The target is the Stage 0 sporulation protein A homolog from uncultured Blautia sp.

Target sequence: MISEEKRREKYLIDDVPFIREQEVSETTAEIPFFKLRPSRIIKTLLIAEDNDLNYEILEEQLEMYGIHCVRAVNGKECVQLFEGAPSGTYDAILMDMQMPVMNGLDAARAIRALPFPEAKQIPVIALTANAYLEDAQKCKEAGMNDHMSKPVQIEQIIRTVEKWMK

Starting minibinder: DEEDELKRIIYRLLIIFRRYYKKYEKYKHGHGHGHDHDHEHLKQALKILKNFILKAIIYLKSKGFPFKLDDKYKKYFKLLFDLQ

Predicted starting complex, target first:
């Protein structure tokens, strides 16, 4: 068994077809993907995401790094959760740009208008359908700190959030 | 333990993949009420999920930990390769 394991990739997974390494994304090949070290500084993220699958994937991946997730299903709920939470509850906000009820631009503006210091300081990171310069400009004008194009990679999320928490 | 945790995550992700792949199949035939963006985003999210599952399995292999797929999940794993 063990010696056959070293001969061919399909012996790593009983009864499953050959997995080509090209079918795994090459963009993250050089970074250890499964170091389950918690982020040293990220503890809790507020995530505004109306798509259940996108949220479930993101939550599962972030929990591997010891990061607790709180979901808002639209921009209005995102503002309400942030406003109602004690200072320091959230380390950053991941804001989907296209949401029903209140979109991400309006939610970011509403957060920045809140009358307490954390509302101006909390990192707000936009999740965009595509990384266009026009969307980046609108996000900056709404008070967002940064943006990432979907589909997002977990390592990029962690790097971006940690960048703005300093 | 880290190995056992990763195996449990793989199984949970396989179940999630199957649930949303069936939803994606409905949209492919034009009977869903989603927008074209939603269908394409669902496809891309499923591709990311597939990639993550495969990387987790390859990682376990690279550490010398055998990963034997429980029989009840074999059909879920095979479904990953139906996504175009």
């Amino acid at each position: 068994m063990i010696s056959e394991e070293k001969r061919r990739e399909k012996y790593l997974i009983d009864d499953v077809p050959f997995i080509r390494e090209q079918e795994v994304s090459e963009t993250t090949a050089e970074i250890p993907f499964f170091k389950l070290r918690p982020s040293r500084i990220i503890k809790t993220l507020l995530i505004a995401e109306d798509n259940d699958l996108n949220y479930e994937i993101l939550e599962e991946q972030l929990e591997m790094y010891g990061i607790h997730c709180v979901r808002a299903v639209n921009g209005k709920e995102c503002v309400q959760l942030f406003e109602g939470a004690p200072s320091g509850t959230y380390d950053a906000i991941l804001m989907d740009m296209q949401m029903p009820v209140m979109n991400g631009l309006d939610a970011a503006r509403a957060i920045r208008a809140l009358p307490f210091p954390e509302a101006k300081q909390i990192p707000v990171i936009a999740l965009t359908a595509n990384a266009y310069l026009e969307d980046a400009q609108k996000c900056k004008e709404a008070g967002m700190n940064d943006h990432m194009s979907k589909p997002v990679q977990i390592e990029q999320i962690i790097r971006t959030v940690e960048k703005w928490m300093k | 333990d880290e190995e056992d945790e990763l195996k449990r995550i793989i199984y949970r992700l396989l179940i999630i993949f199957r649930r949303y792949y069936k939803k994606y199949e409905k949209y492919k035939h034009g009977h869903g009420h989603g927008h074209d963006h939603d269908h394409e985003h669902l496809k891309q999210a499923l591709k990311i999920l597939k990639n993550f599952i495969l990387k987790a399995i390859i990682y376990l292999k690279s550490k010398g930990f055998p990963f034997k797929l429980d029989d009840k999940y074999k059909k879920y794993f095979k479904l990953l390769f139906d996504l175009q």

Every structure and binding outcome here is a computed prediction, and nothing has been measured.

With E5P+I9L, the modelled complex seems more tightly bound. The starting design has no reliable placement, but now Pro5 in the binder's first helix rests on target Leu36, and Leu9 lies against target Glu60, Gln61 and Met64. Leucine suits a helix better than isoleucine, which may help, though either replacement could be responsible. This becomes the baseline.

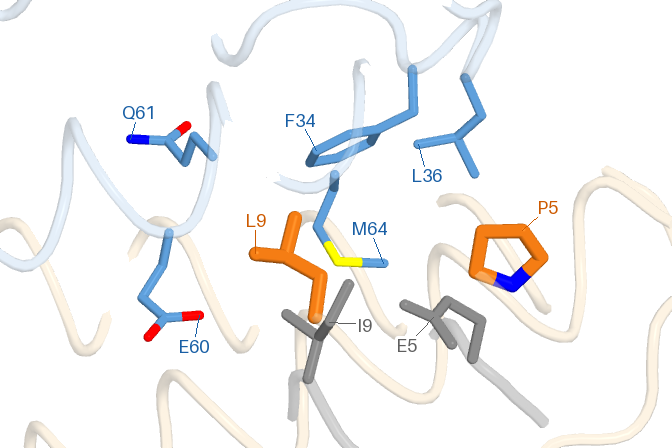
E5P and I9L near target Leu36, Glu60, Gln61 and Met64, with old side chains gray, new ones orange and target residues blue. The close-ups each come from a single predicted structure, whose polar contacts are dashed; the description keeps to bonds found in a majority of the models.

For the Y20E+Y59R variant, the interface is predicted to bind far worse, so the baseline stays. Binder Tyr20 had covered target Asp52 and Leu53 and hydrogen-bonded to Glu56, while binder Tyr59 met target Phe33 and Phe34. Now no convincing pose emerges. Glutamate beside acidic residues and arginine on a greasy patch are both plausible causes.

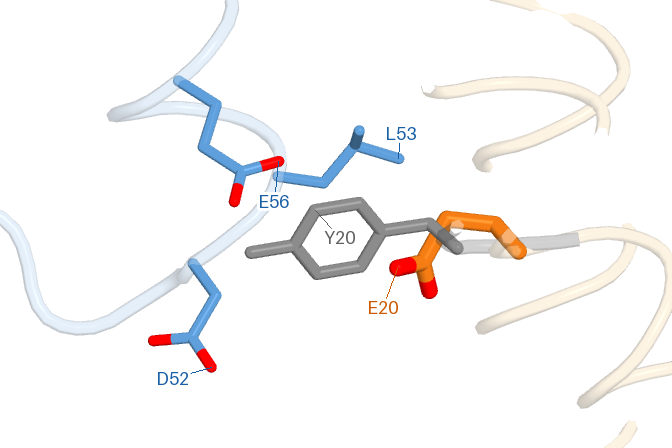
Y20E beside target Asp52, Leu53 and Glu56.

The L54I+K61Y variant is expected to leave the binder about as able to bind, and is not kept. Binder Leu54's packing against target Ile19 and Val24 gives way to a graze of Thr27. Binder Tyr61 still meets target Ile13 and adds a hydrogen bond to the Leu12 backbone, perhaps offsetting that loss.

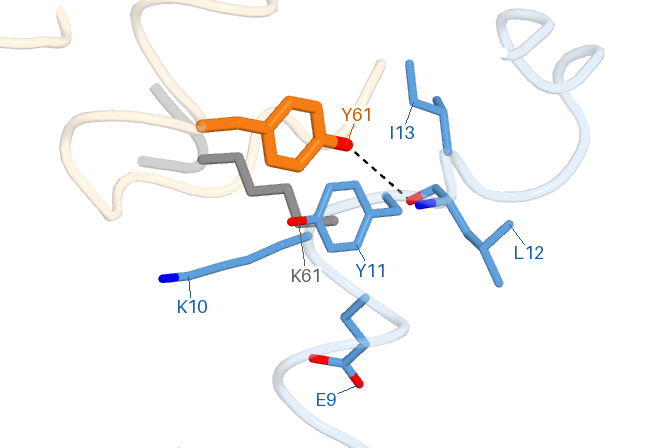
K61Y near target Leu12 and Ile13.

Swap in E2R+L69I and the binder is predicted to bind much like the baseline, which stands. Binder Glu2 had touched target Leu36, and binder Leu69 target Val16. Neither new side chain finds a steady partner, suggesting that these loop contacts contribute little.

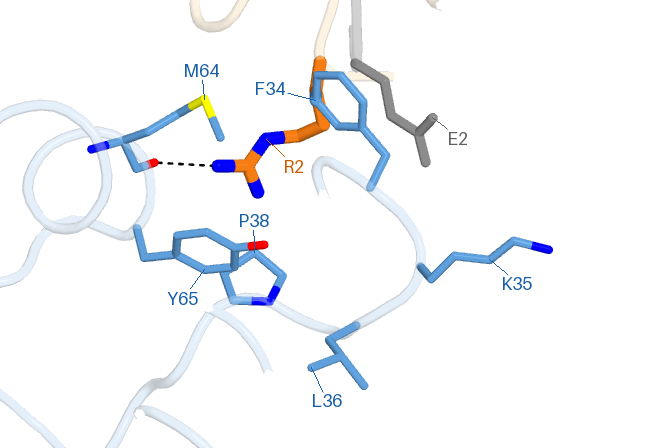
E2R near target Lys35, Leu36 and Pro38.

When R12Y+N51T is introduced into the baseline, predicted binding declines sharply, and both are discarded. Binder Arg12 had formed a salt bridge with target Glu60, and binder Asn51 a hydrogen bond with target Thr27. The variant cannot be placed reliably. Tyrosine lacks the charge for that bridge, but this step doesn't separate the two replacements.

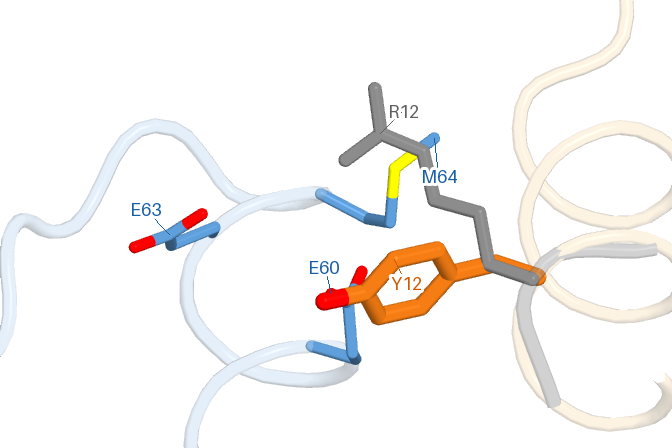
R12Y, laid onto the earlier design's pose, near target Glu60, Glu63 and Met64.

Think of L13N+N51T+I58F as a large downgrade to predicted binding, and one that is left behind. Binder Ile58 had nestled against target Ile19 and Val24, while binder Leu13 only brushed target Glu60. No dependable pose remains. Phenylalanine may be too bulky, asparagine may weaken the helix, and N51T is again a suspect.

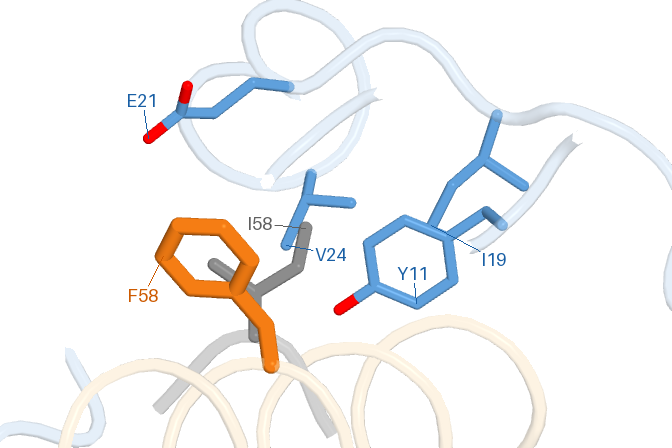
I58F beside target Ile19 and Val24.

With I48L+F81Y, the modelled complex seems about as tightly bound, so neither is adopted. Binder Tyr81 lies against target Tyr11 and hydrogen-bonds to Glu23, which phenylalanine only skimmed. However, binder position 48 loses its faint touch on target Pro151, and packing elsewhere is reshuffled. An added hydrogen bond need not bring a net gain.

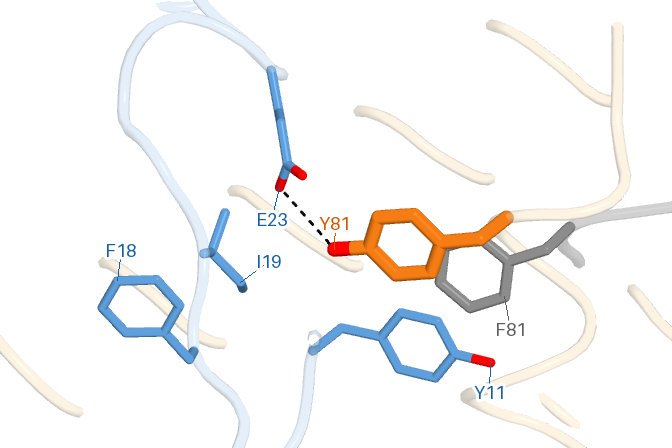
F81Y beside target Tyr11 and Glu23.

For the I16K+F77M variant, the computed interface binds worse, and the pair is dropped. Binder Ile16 had leaned on target Glu56 and Glu60, and binder Phe77 on target Val16, Pro17 and Ile19. Lysine looks attractive near glutamates, yet no trustworthy pose results. Losing either nonpolar side chain's shape might outweigh any attraction.

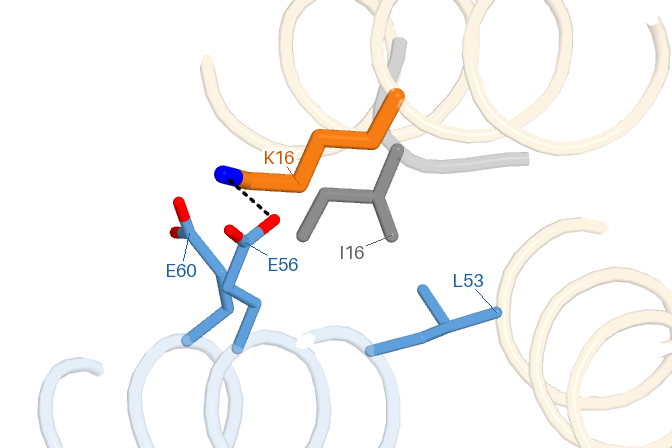
I16K near target Leu53, Glu56 and Glu60.

The K55A+F67I variant is predicted to leave the binder roughly as able to bind, so the baseline holds. Binder Lys55 had packed against target Val24 and Ile31 and hydrogen-bonded to Thr27, whereas alanine merely grazes Ile31 and Pro32. Binder position 67 also lets go of target Val16. Both original side chains appear dispensable.

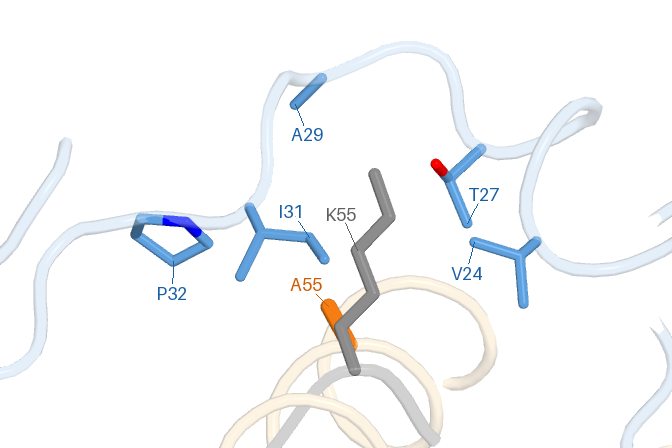
K55A near target Val24, Thr27, Ile31 and Pro32.

Swap in Y20H+A45T and you get a stronger predicted binder, which becomes the baseline. Binder His20 retains tyrosine's packing on target Asp52 and Leu53 and its hydrogen bond to Glu56. Binder Thr45, like alanine before it, meets target Leu53. The smaller ring or the fuller threonine may fit more snugly, but such similar contacts don't settle the cause.

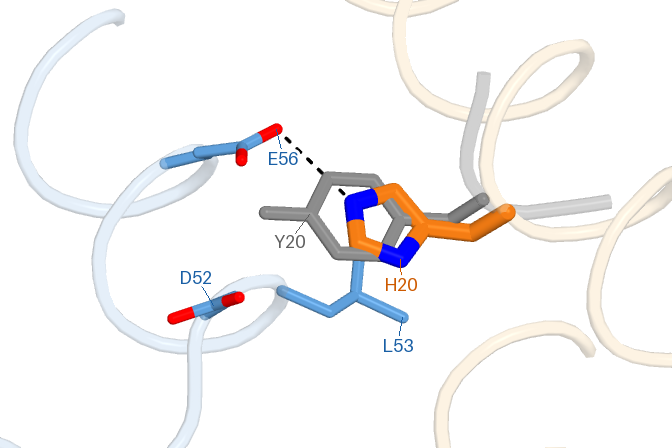
Y20H beside target Asp52, Leu53 and Glu56.

When T45E+L54P+F81W enters the baseline, computed binding declines, and none is retained. The pose shifts, with binder Glu45 hydrogen-bonding to target Asn51 and binder Trp81 covering target Ile19, Glu23 and Val24. Binder Leu54 used to cover that same patch, but proline reaches only Val24. A proline within the second helix probably distorts it as well.

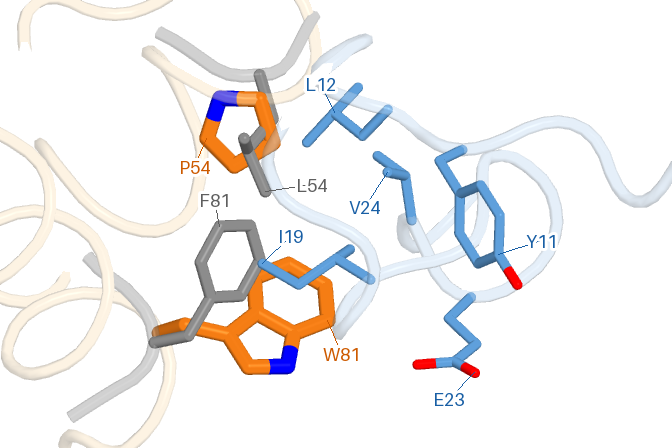
F81W and L54P around target Ile19, Glu23 and Val24.

Think of P5S+L9I as a predicted downgrade to binding, so the binder keeps Pro5 and Leu9. In a shifted pose, Ser5 loses the contact proline now makes with target Met64, while Ile9 holds Met64 but leaves target Glu60 and Gln61. This echoes the first step in favoring leucine, although position 5 again changes alongside it.

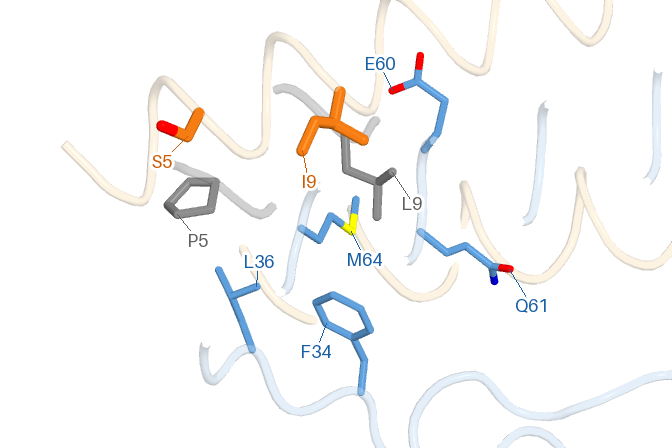
L9I and P5S near target Glu60, Gln61 and Met64.

With H37T+L49V, the modelled complex seems far more loosely bound, and the baseline is unchanged. Binder position 37 has no steady partner before or after, and binder Val49 meets target Ile57 just as leucine did. The contacts don't explain the drop. One possibility is that these beta-branched residues destabilize the second helix.

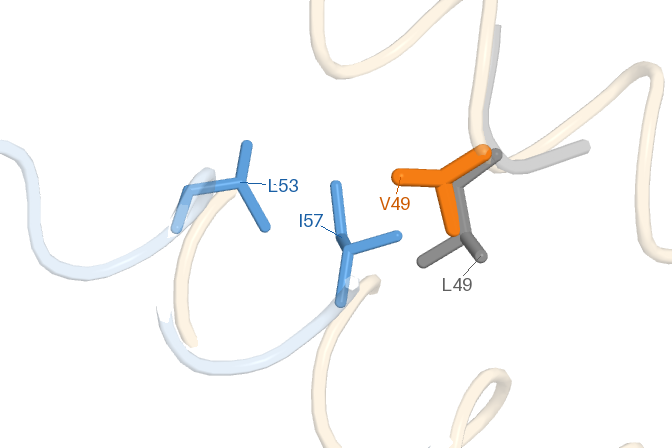
L49V beside target Leu53 and Ile57.

For the R12K+K55S+D71E variant, the interface is predicted to bind better, and all three carry forward. Binder Lys12 preserves the salt bridge to target Glu60. Binder Ser55 trades packing on target Val24 for a light touch on Ile31, and binder position 71 still has no steady partner. Retaining the positive charge makes sense, but the gain has no obvious source in the contacts.

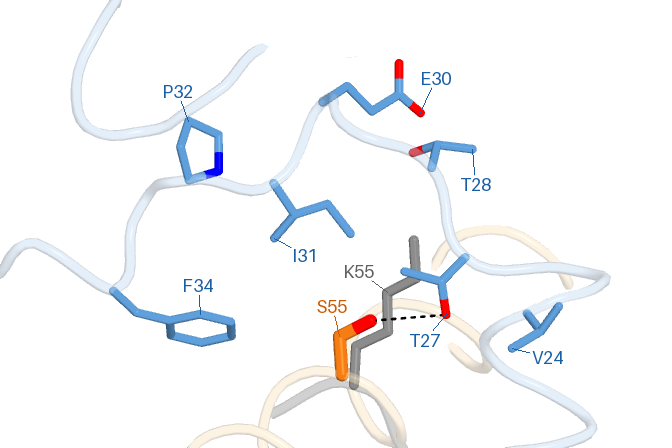
K55S near target Val24, Thr28, Ile31 and Phe34.

The L49F+N51Y+I58K variant is expected to leave the binder much less able to bind, and is set aside. Binder Leu49 had rested on target Ile57 and binder Ile58 on target Ile19, while binder Asn51 had no lasting contact by now. With no credible pose to inspect, crowding from the new rings or charge against a nonpolar patch are only guesses.

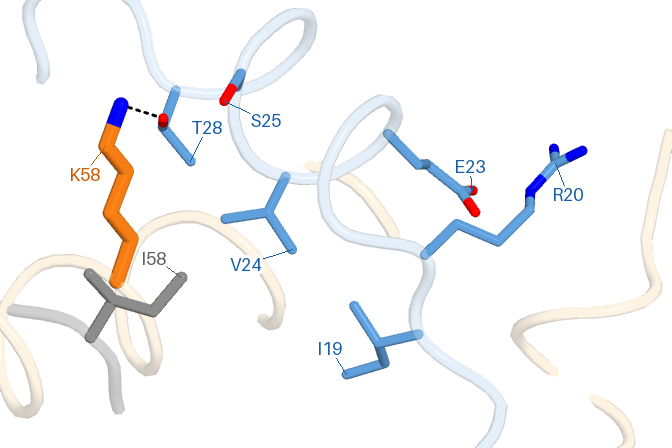
I58K near target Ile19, Glu23 and Val24.

Swap in L69I+K78V and predicted binding ends up about level with the baseline, which is kept. As the pose moves, binder position 69 picks up target Val16, and binder position 78 leaves target Arg8 and Leu12 for Phe18. This looks like an even trade of packing.

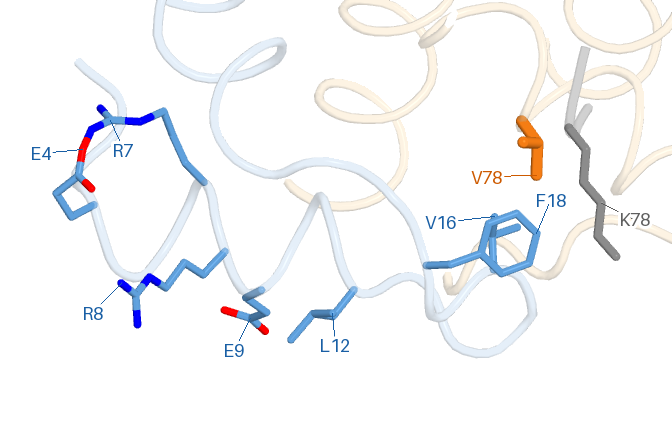
K78V near target Arg8, Leu12 and Phe18.

When I48Y+F65D is introduced, predicted binding improves, and both join the baseline. Binder Tyr48 keeps isoleucine's contact with target Pro151 and adds a hydrogen bond to Gln61. Binder Leu6 also gains target Met64, and binder Phe52 gains target Phe34. Since binder position 65 has no steady contact either way, tyrosine is the likelier contributor, though it isn't tested alone.

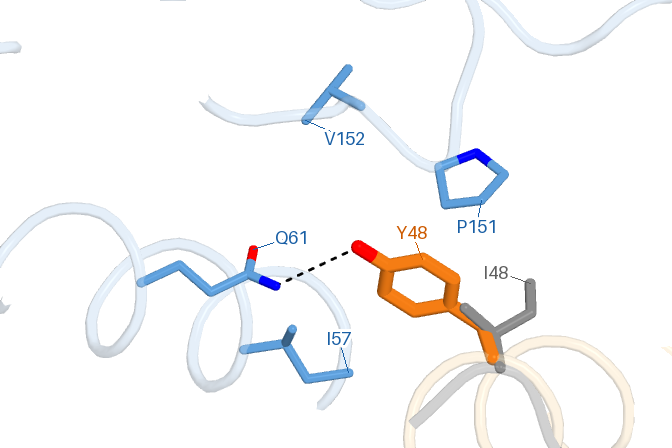
I48Y beside target Gln61 and Pro151.

Think of E2Y+I58K+F77Y as a downgrade to computed binding, so it isn't carried forward. Binder Lys58 forms a salt bridge with target Glu21 but gives up isoleucine's packing on Ile19 and Val24. Binder Tyr77 adds a hydrogen bond to the backbone of target Tyr11, and binder Tyr2 finds no partner. The new polar bonds may not repay the lost hydrophobic contact.

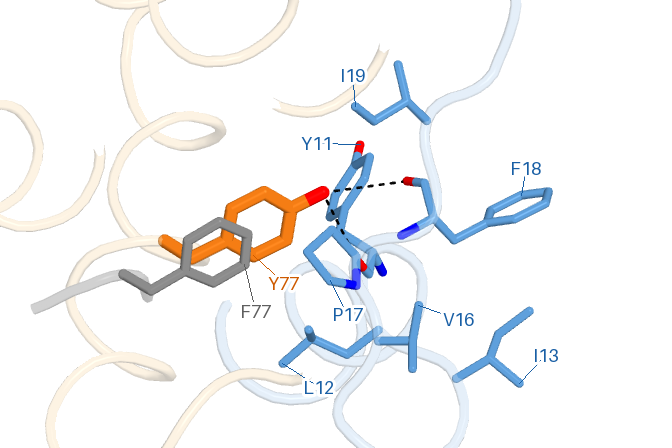
F77Y near target Tyr11, Leu12 and Pro17.

The best design overall carries E5P+I9L+R12K+Y20H+A45T+I48Y+K55S+F65D+D71E. It has a confidently modelled interface and is predicted to bind far better than the start.

Final sequence: DEEDPLKRLIYKLLIIFRRHYKKYEKYKHGHGHGHDHDHEHLKQTLKYLKNFILSAIIYLKSKGDPFKLDEKYKKYFKLLFDLQ

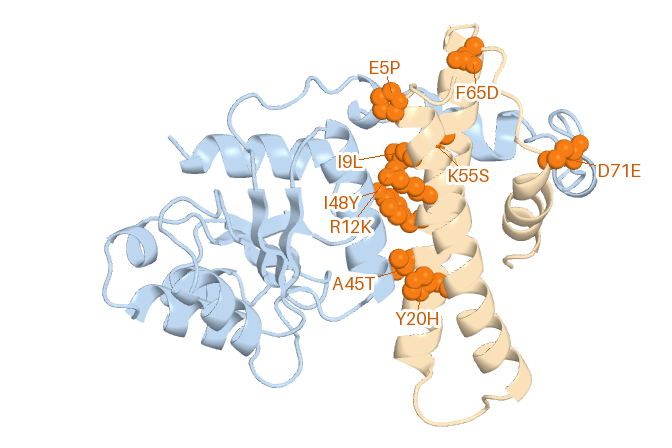
The whole final complex, with the target pale blue, the binder pale orange and side chains that differ from the start as orange spheres.

The predictions favor a first helix that complements the target's acidic stretch. On the binder, that means a positive residue at 12 for target Glu60, Arg19 for target Glu56, and a hydrogen-bonding ring such as His20 beside target Asp52 and Glu56. Binder Leu6, Leu9 and Ile16 supply nonpolar packing along the same face, from target Met64 to Glu56.

In the second helix, they favor mostly hydrophobic side chains: Leu49 on target Ile57, Phe52 and Tyr59 around target Phe34, and Ile58 on target Ile19 and Val24. Binder Tyr48 combines packing with a hydrogen bond to target Gln61, while small residues suffice at binder positions 45 and 55.

They disfavor variants that remove the binder's charge at 12, put lysine at 16 or an acid at 20, resize Leu49, insert proline at 54, or bring bulk or charge to 58. Each of those replacements comes with others, so treat the individual warnings as inferences.